The target is the ATP-dependent Clp protease adaptor ClpS from a Planctomycetota bacterium: MAHHLSPGPRSMPPPDTVAIPKRERASQSQRHPGWRVVLFNDDVNAIEMVILALQKAASLSLEVAEMVAQEAHLEGSAVVKRGLNEEDAAIMCGNLKRYSRIPGLTPGVTAVPEIDD

The starting design is a minibinder of 94 residues: EEERRRFLSRIVQRFAELKREAAERAREAGDDELLREVDLTAYDYAEFFVENYKLFFIFPTPNGTVRAYLEDEEVSVDIPEEVLEAFAELVRRR

Predicted complex (target, then binder):
Amino acid sequence: MAHHLSPGPRSMPPPDTVAIPKRERASQSQRHPGWRVVLFNDDVNAIEMVILALQKAASLSLEVAEMVAQEAHLEGSAVVKRGLNEEDAAIMCGNLKRYSRIPGLTPGVTAVPEIDD
Amino acid sequence: EEERRRFLSRIVQRFAELKREAAERAREAGDDELLREVDLTAYDYAEFFVENYKLFFIFPTPNGTVRAYLEDEEVSVDIPEEVLEAFAELVRRR
């Protein structure tokens, strides 16, 4: 019988080991098309650190990270990534700054989360 | 492959230059907290290399350069000592 009954009747783990499902923001009614991260050009951060930060914080390939950095330089800003929820976009902006910053020398890049309309 | 090797060498050298300059400034200012923050930056970069290259074997050479393996391919890169120390510390803490 299963249990149908299968060997996993102890599928009820201790409460503190339950996986936390990803929680959606209910206050938005889920009508937003998603968030994007926009990187702004600057002349104070080393381009190598900007490209590294794009790869580490946004999981971009080297080629895409170079293109994004180039576009920000040429156009003043560039979209790093789209289709994010608000929390992830904000985290990515903070990580972009963290990974491009050299304390006491360069401030790290400026990036902002935006609703992607 | 070759593009990743060139990028690795370029960014490692640039990072070492910047970290050395930042550390010197912090030391001259007597700012031990800032010096600590500069050192912690090296761990972020070592972490990136461990996470993105799976395996990183390092074989020092007599000329102060190193030979390394990235994703099972042998590469020869000039990796600054500061990055090597941060990388070794990260691996040791496993």

The site combines a helical surface of the target with a neighboring loop. The helical part offers nonpolar M49, I51, L52 and L62, bordered by E48, Q55 and K56. Beyond R98 and Y99, the loop runs from R101 through I102, P103 and G104 to L105. The binder meets this site with its first two helices.

All structures here are computed, and every effect reflects how a prediction rates the interface, not a measurement. Each mutant is compared with the baseline, the best design up to that point.

The replacement R14->I, in the binder's first helix, is predicted to be strongly deleterious. In the baseline, arginine lies against target E48 and forms a salt bridge with it. The mutant cannot be placed reliably, perhaps because short, branched isoleucine offers neither reach nor a complementary charge.

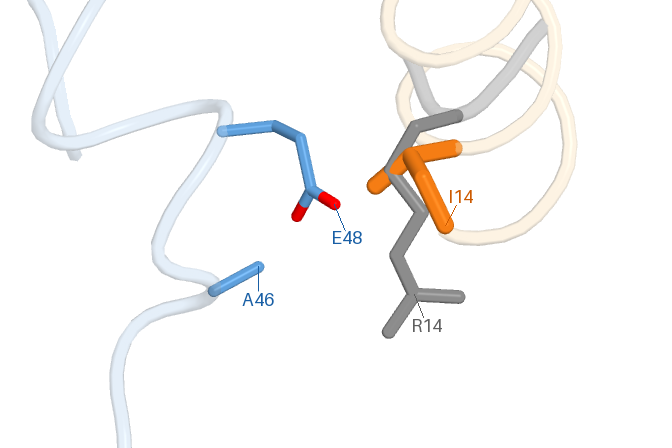
R14->I near target A46 and E48, with the old side chain in gray, the new one in orange and target residues in blue. Only one of the repeated predictions is pictured each time, with dashes for its possible hydrogen bonds; the text goes by what most predictions agree on, which may be fewer bonds.

Combining R14->Y with D44->Q in the second helix also gives a strongly deleterious prediction. Binder D44 normally pairs with target R98 and touches Y99, so this mutant removes a charge partner from both target E48 and R98. Its position on the target is uncertain, and the two effects cannot be separated.

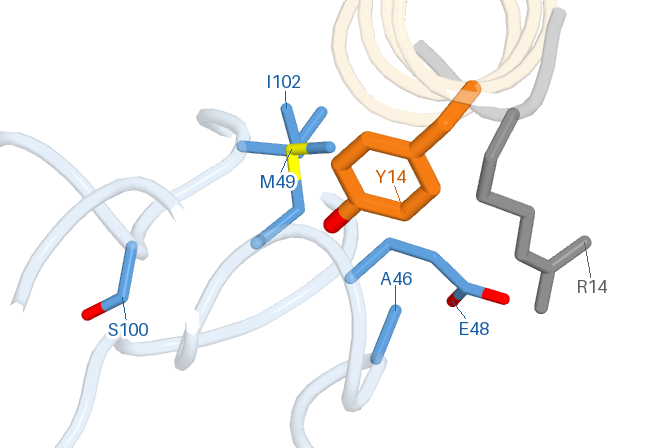
R14->Y, laid onto the baseline pose, near target A46, E48, M49 and I102.

For E37->P, in the second helix, the predicted effect is strongly deleterious. The glutamate forms a salt bridge with target R101 and rests on P103. Proline lacks the charge and tends to disrupt helices, and either property might explain why no dependable complex emerges.

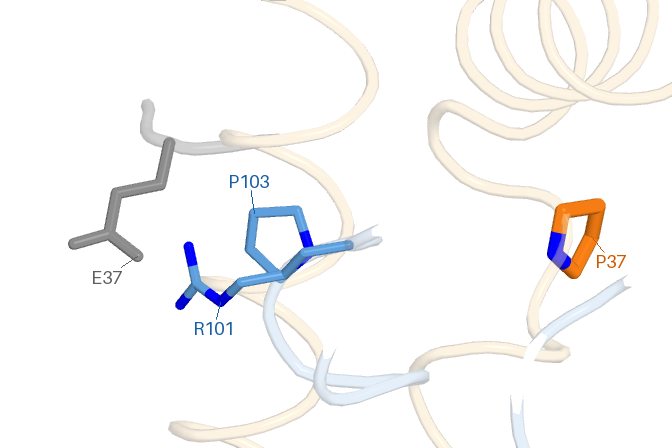
E37->P, laid onto the baseline pose, with target R101 and P103.

The first-helix replacement L18->I is predicted to be deleterious. Leucine fits against I102 and L105 of the target loop, whereas the mutant has no well-defined placement. The two side chains are isomers, which suggests that shape matters: isoleucine branches closer to the backbone and is somewhat less suited to a helix.

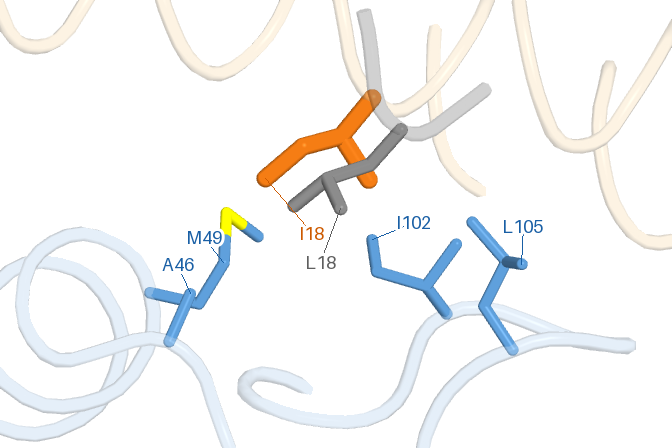
L18->I beside target A46, M49, I102 and L105.

A mutant carrying E3->V, E37->I and E51->Y is predicted to be strongly deleterious. Binder E3 only grazes target L62, but binder E37 and E51 form salt bridges with target R101 and K56, respectively. Losing these pairings is a plausible cause, although the binding mode is unresolved and no replacement is isolated.

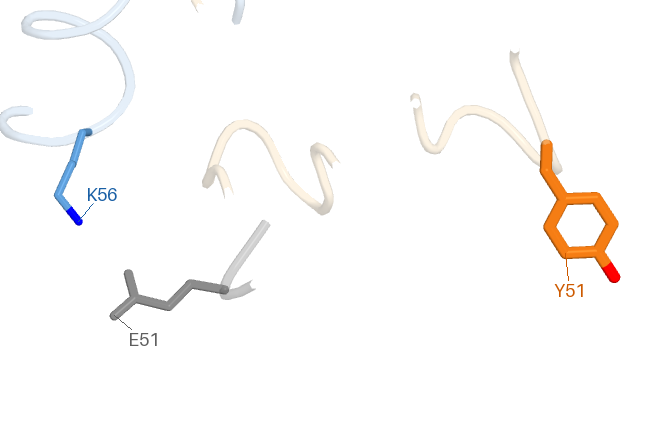
E51->Y, laid onto the baseline pose, next to target K56.

The replacement D44->E is predicted to be beneficial. Longer by a methylene group, glutamate keeps the salt bridge to target R98 but leaves Y99. The binder shifts, bringing its F7 against target E66, T41 against P103 and Y45 against K56, while its F15 loses target I102. The gain may come from this reseating more than from the salt bridge itself. E44 enters the baseline.

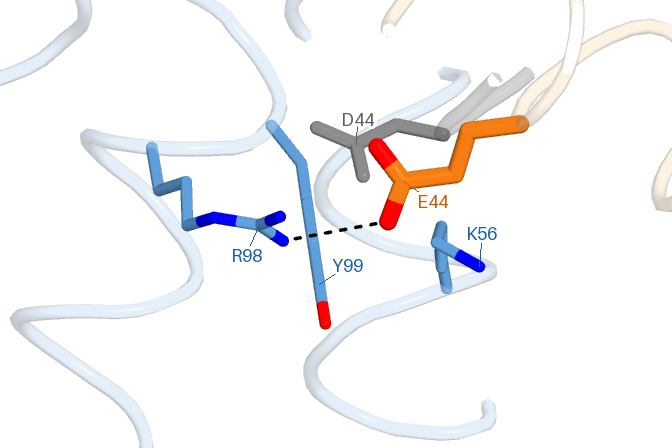
D44->E with target K56, R98 and Y99.

Together, E1->S, V38->L and F57->Y yield a beneficial prediction. Binder positions 1 and 57, in a loop and a strand, have no persistent contact with the target. In the second helix, leucine at 38 settles onto target P103, which valine only brushed, making it the likeliest contributor, though it is not tested alone. The binder moves again: F15 regains target I102, while L8, L18 and Y45 lose target L62, M49 and K56, respectively. All three replacements are carried forward.

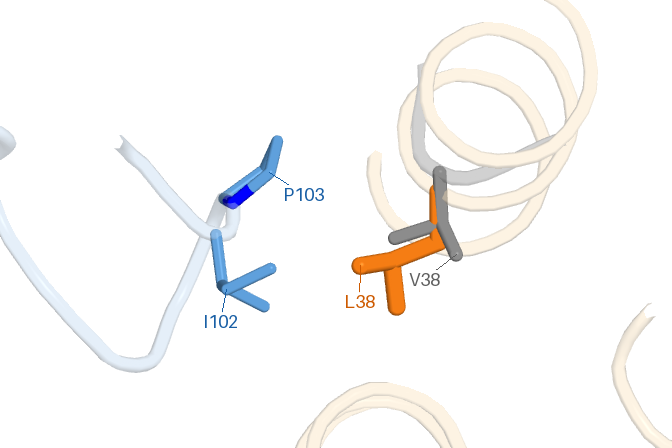
V38->L beside target I102 and P103.

With E37->W, the prediction is strongly deleterious. Tryptophan puts a bulky, uncharged ring where glutamate met target R101 and P103, and the complex is no longer modelled with confidence. Proline, isoleucine and tryptophan differ widely in shape, so their shared lack of negative charge is the simplest explanation for the results at this position.

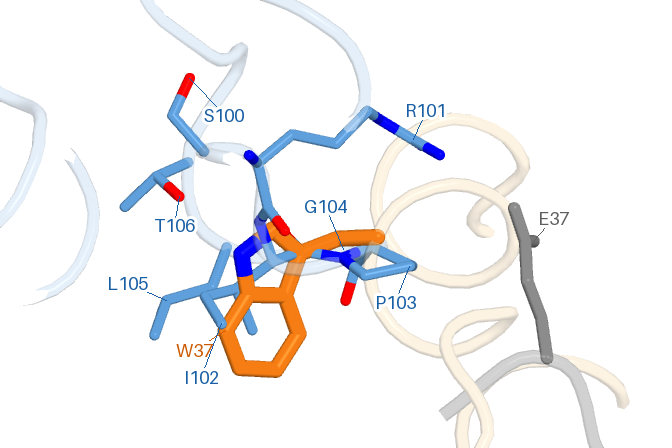
E37->W, laid onto the baseline pose, with the target segment from S100 to T106.

The pair R14->K and F15->Q, both in the first helix, is predicted to be deleterious. Lysine touches target A46 and E48 without forming the salt bridge. Glutamine stays against target M49 but loses I102, which the phenylalanine ring also covered. Either change could be responsible, with polar glutamine a poor chemical match for this nonpolar patch.

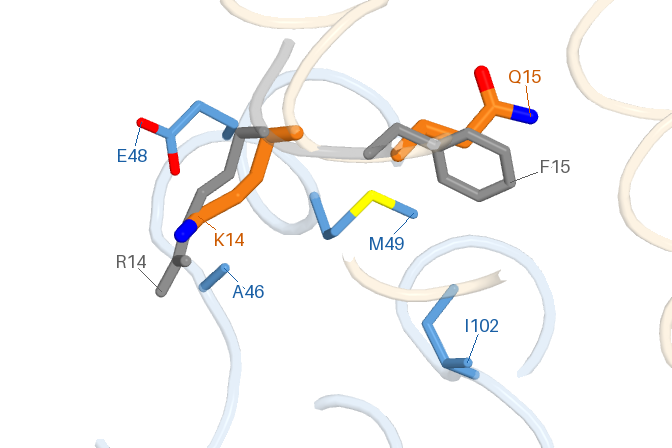
R14->K and F15->Q with target A46, E48, M49 and I102.

Introducing L18->F, F48->D and Y53->N at once is predicted to be strongly deleterious. In the baseline, binder L18 meets target I102 and L105. On the second helix, binder F48 covers target L52, Q55 and K56, and Y53 lightly touches Q55 and L62. The mutant enlarges one nonpolar side chain and removes two aromatic rings, but without a trustworthy structure the cause remains open.

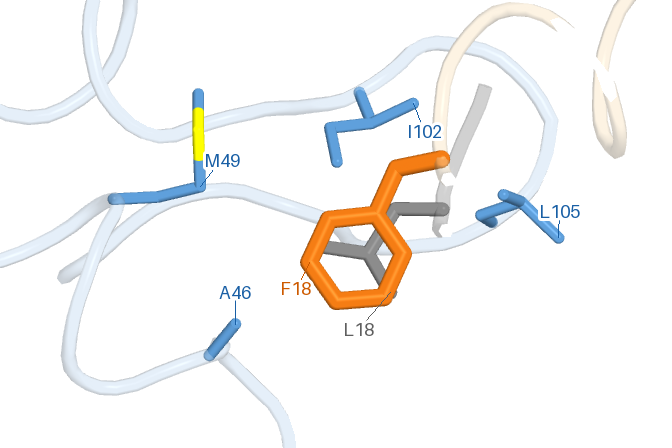
L18->F near target A46, M49, I102 and L105.

The replacement R27->K is predicted to be neutral. Neither side chain at this first-helix position stays in contact with the target, and the charge is conserved. The baseline keeps R27.

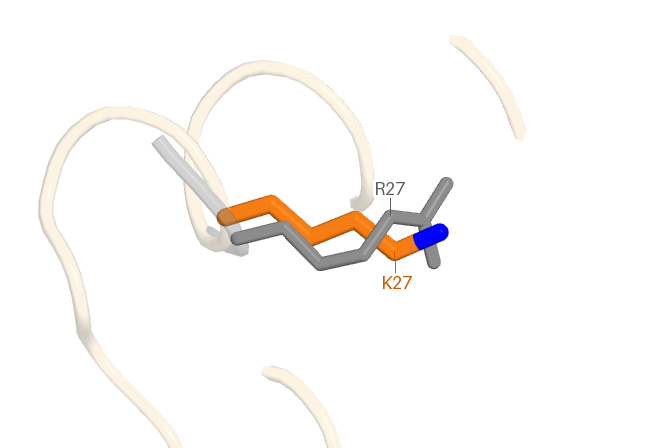
R27->K, with no target residue close enough to be drawn.

A neutral prediction follows from R14->K with R25->S. Lysine again lies against target A46 and E48 without a salt bridge, and serine gives up the contact that R25 makes from the first helix to target L105. Both lost interactions appear dispensable here, which points to F15->Q as the likelier cause of the earlier decline. Neither replacement is retained.

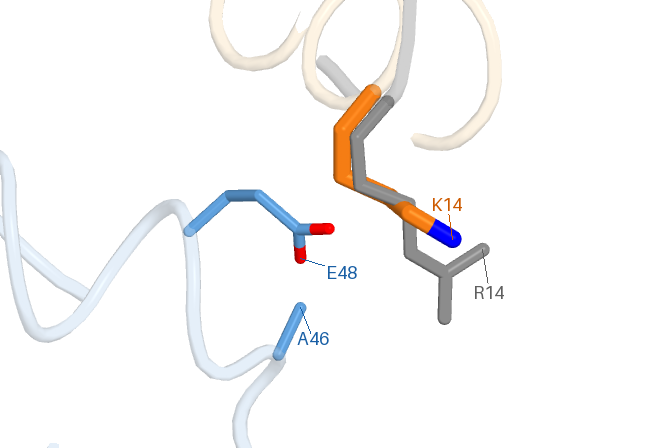
R14->K beside target A46 and E48.

The combination of I11->A in the first helix and N52->F in the second is predicted to be beneficial. Isoleucine lay against target E48 and L52, whereas alanine only skims E48 and M49. Binder F7 now gains target E48 and L52, and binder F49 also reaches L52. At binder position 52, a hydrogen bond to target Q55 gives way to ring packing against the same residue. The smaller alanine may let neighboring aromatics approach the target, but the credit cannot be divided. Both replacements join the baseline.

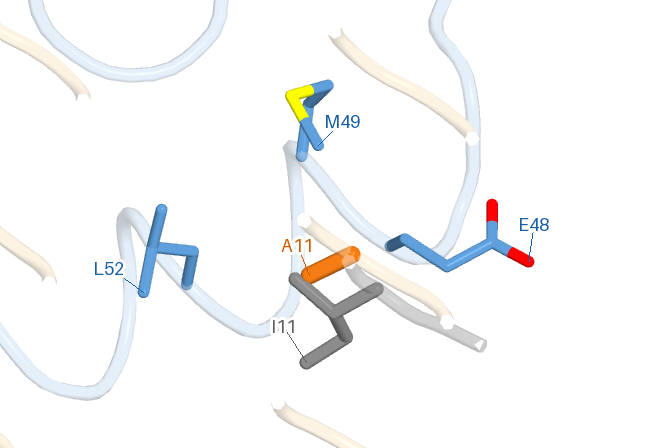
I11->A with target E48, M49 and L52.

For E44->W, the predicted effect is neutral. Tryptophan loses the salt bridge and makes only a glancing contact with target R98. That charge pair thus seems unnecessary in this background, consistent with reseating as the source of the earlier gain. E44 stays.

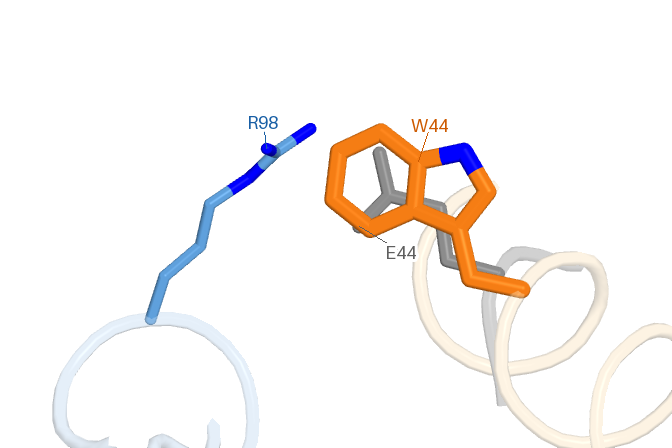
E44->W next to target R98.

The first-helix replacements E3->M, F7->K and A11->N are together predicted to be deleterious. Methionine loses a faint contact with target L62. Lysine abandons target E48, I51, L52 and L62, all covered by F7, for a salt bridge with E66, while asparagine presses against E48 and L52. As the binder shifts, its L18 gains target M49, but R10, R14 and T41 lose target E48, A46 and P103, respectively. The new charge pair apparently cannot make up for the lost packing.

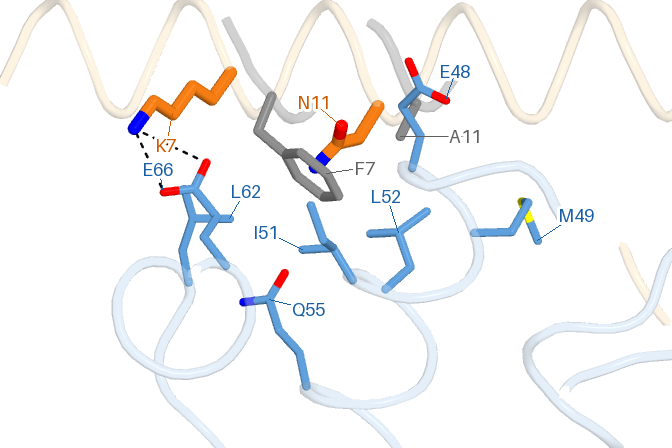
F7->K and A11->N near target E48, I51, L52, L62 and E66.

A strongly deleterious prediction accompanies F7->L, L18->F and F48->W. Leucine at 7 retains only target L62, and binder R10 loses target E48. Phenylalanine at 18 adds target A46 and M49 to its loop contacts, and tryptophan at 48 adds target Q55. More contact evidently need not mean a better fit. Reduced coverage at 7 or crowding by the larger rings could be responsible.

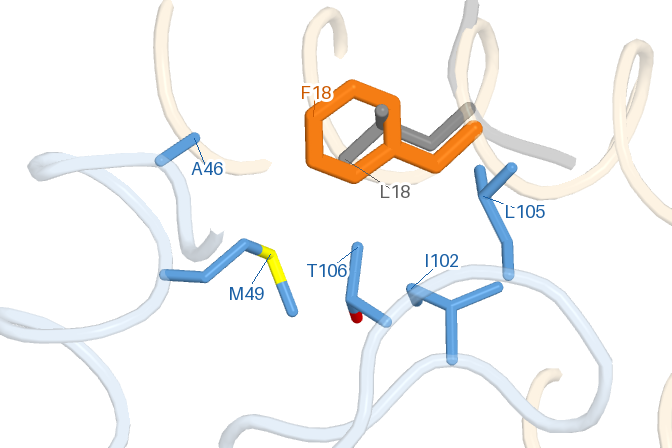
L18->F among target A46, M49, I102, L105 and T106.

Pairing R14->K with F48->D is predicted to be neutral. Lysine touches target A46, E48 and M49, again without the salt bridge. Aspartate leaves target L52 but forms a salt bridge with K56, which binder F52 now also contacts. These gains may offset the missing ring. The result casts suspicion on L18->F or Y53->N in the earlier mutant containing F48->D, although that baseline lacked F52. The baseline is unchanged.

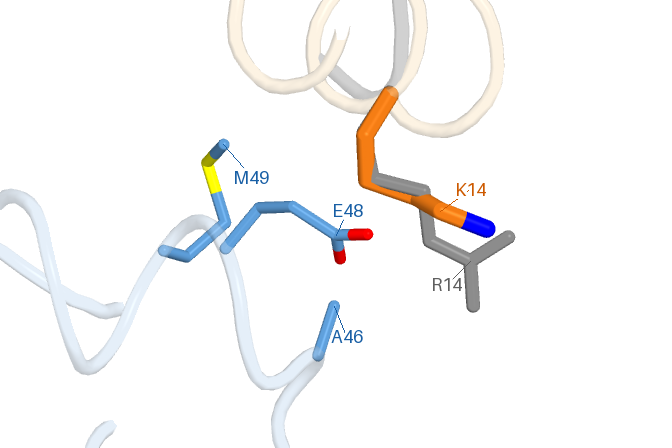
R14->K with target A46, E48 and M49.

The best design carries E1->S, I11->A, V38->L, D44->E, N52->F and F57->Y. It has a confidently modelled interface and is predicted to be a large improvement on the start: SEERRRFLSRAVQRFAELKREAAERAREAGDDELLRELDLTAYEYAEFFVEFYKLFYIFPTPNGTVRAYLEDEEVSVDIPEEVLEAFAELVRRR

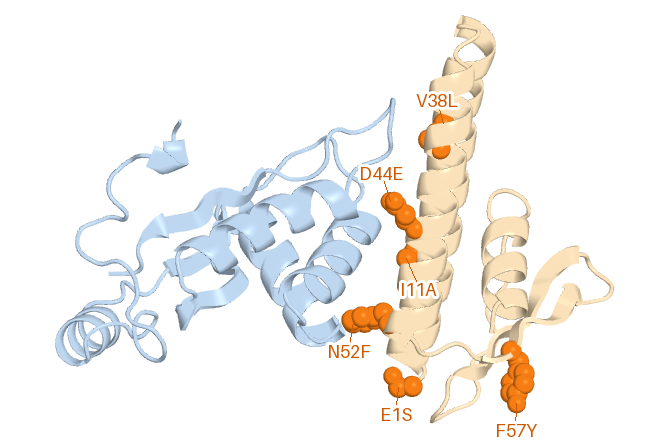
The final complex, with the target in pale blue, the binder in pale orange and side chains that differ from the start as orange spheres.

The predictions favor a binder that covers both nonpolar regions of this target. Over the helical surface, they favor phenylalanine at binder position 7 for target I51, L52 and L62, and small A11 together with F52, whose ring meets target Q55. Binder Y45 and F49 also cover target L52, with Y45 hydrogen-bonding to the backbone of target Y99, though neither was varied. Toward the loop, the preferred residues are F15 across target M49 and I102, L18 against I102 and L105, and L38 on P103.

Among charged positions, the predictions favor glutamate at 37 for target R101 and a long, positive side chain at 14 beside target E48. Glutamate is preferred to aspartate at 44, although its salt bridge appears expendable, and position 48 accepts aspartate facing target K56 in the final background. The changes to avoid, several seen only in combination, are uncharged residues at 14 or 37, smaller or polar residues at 7 or 15, and isoleucine or phenylalanine in place of L18.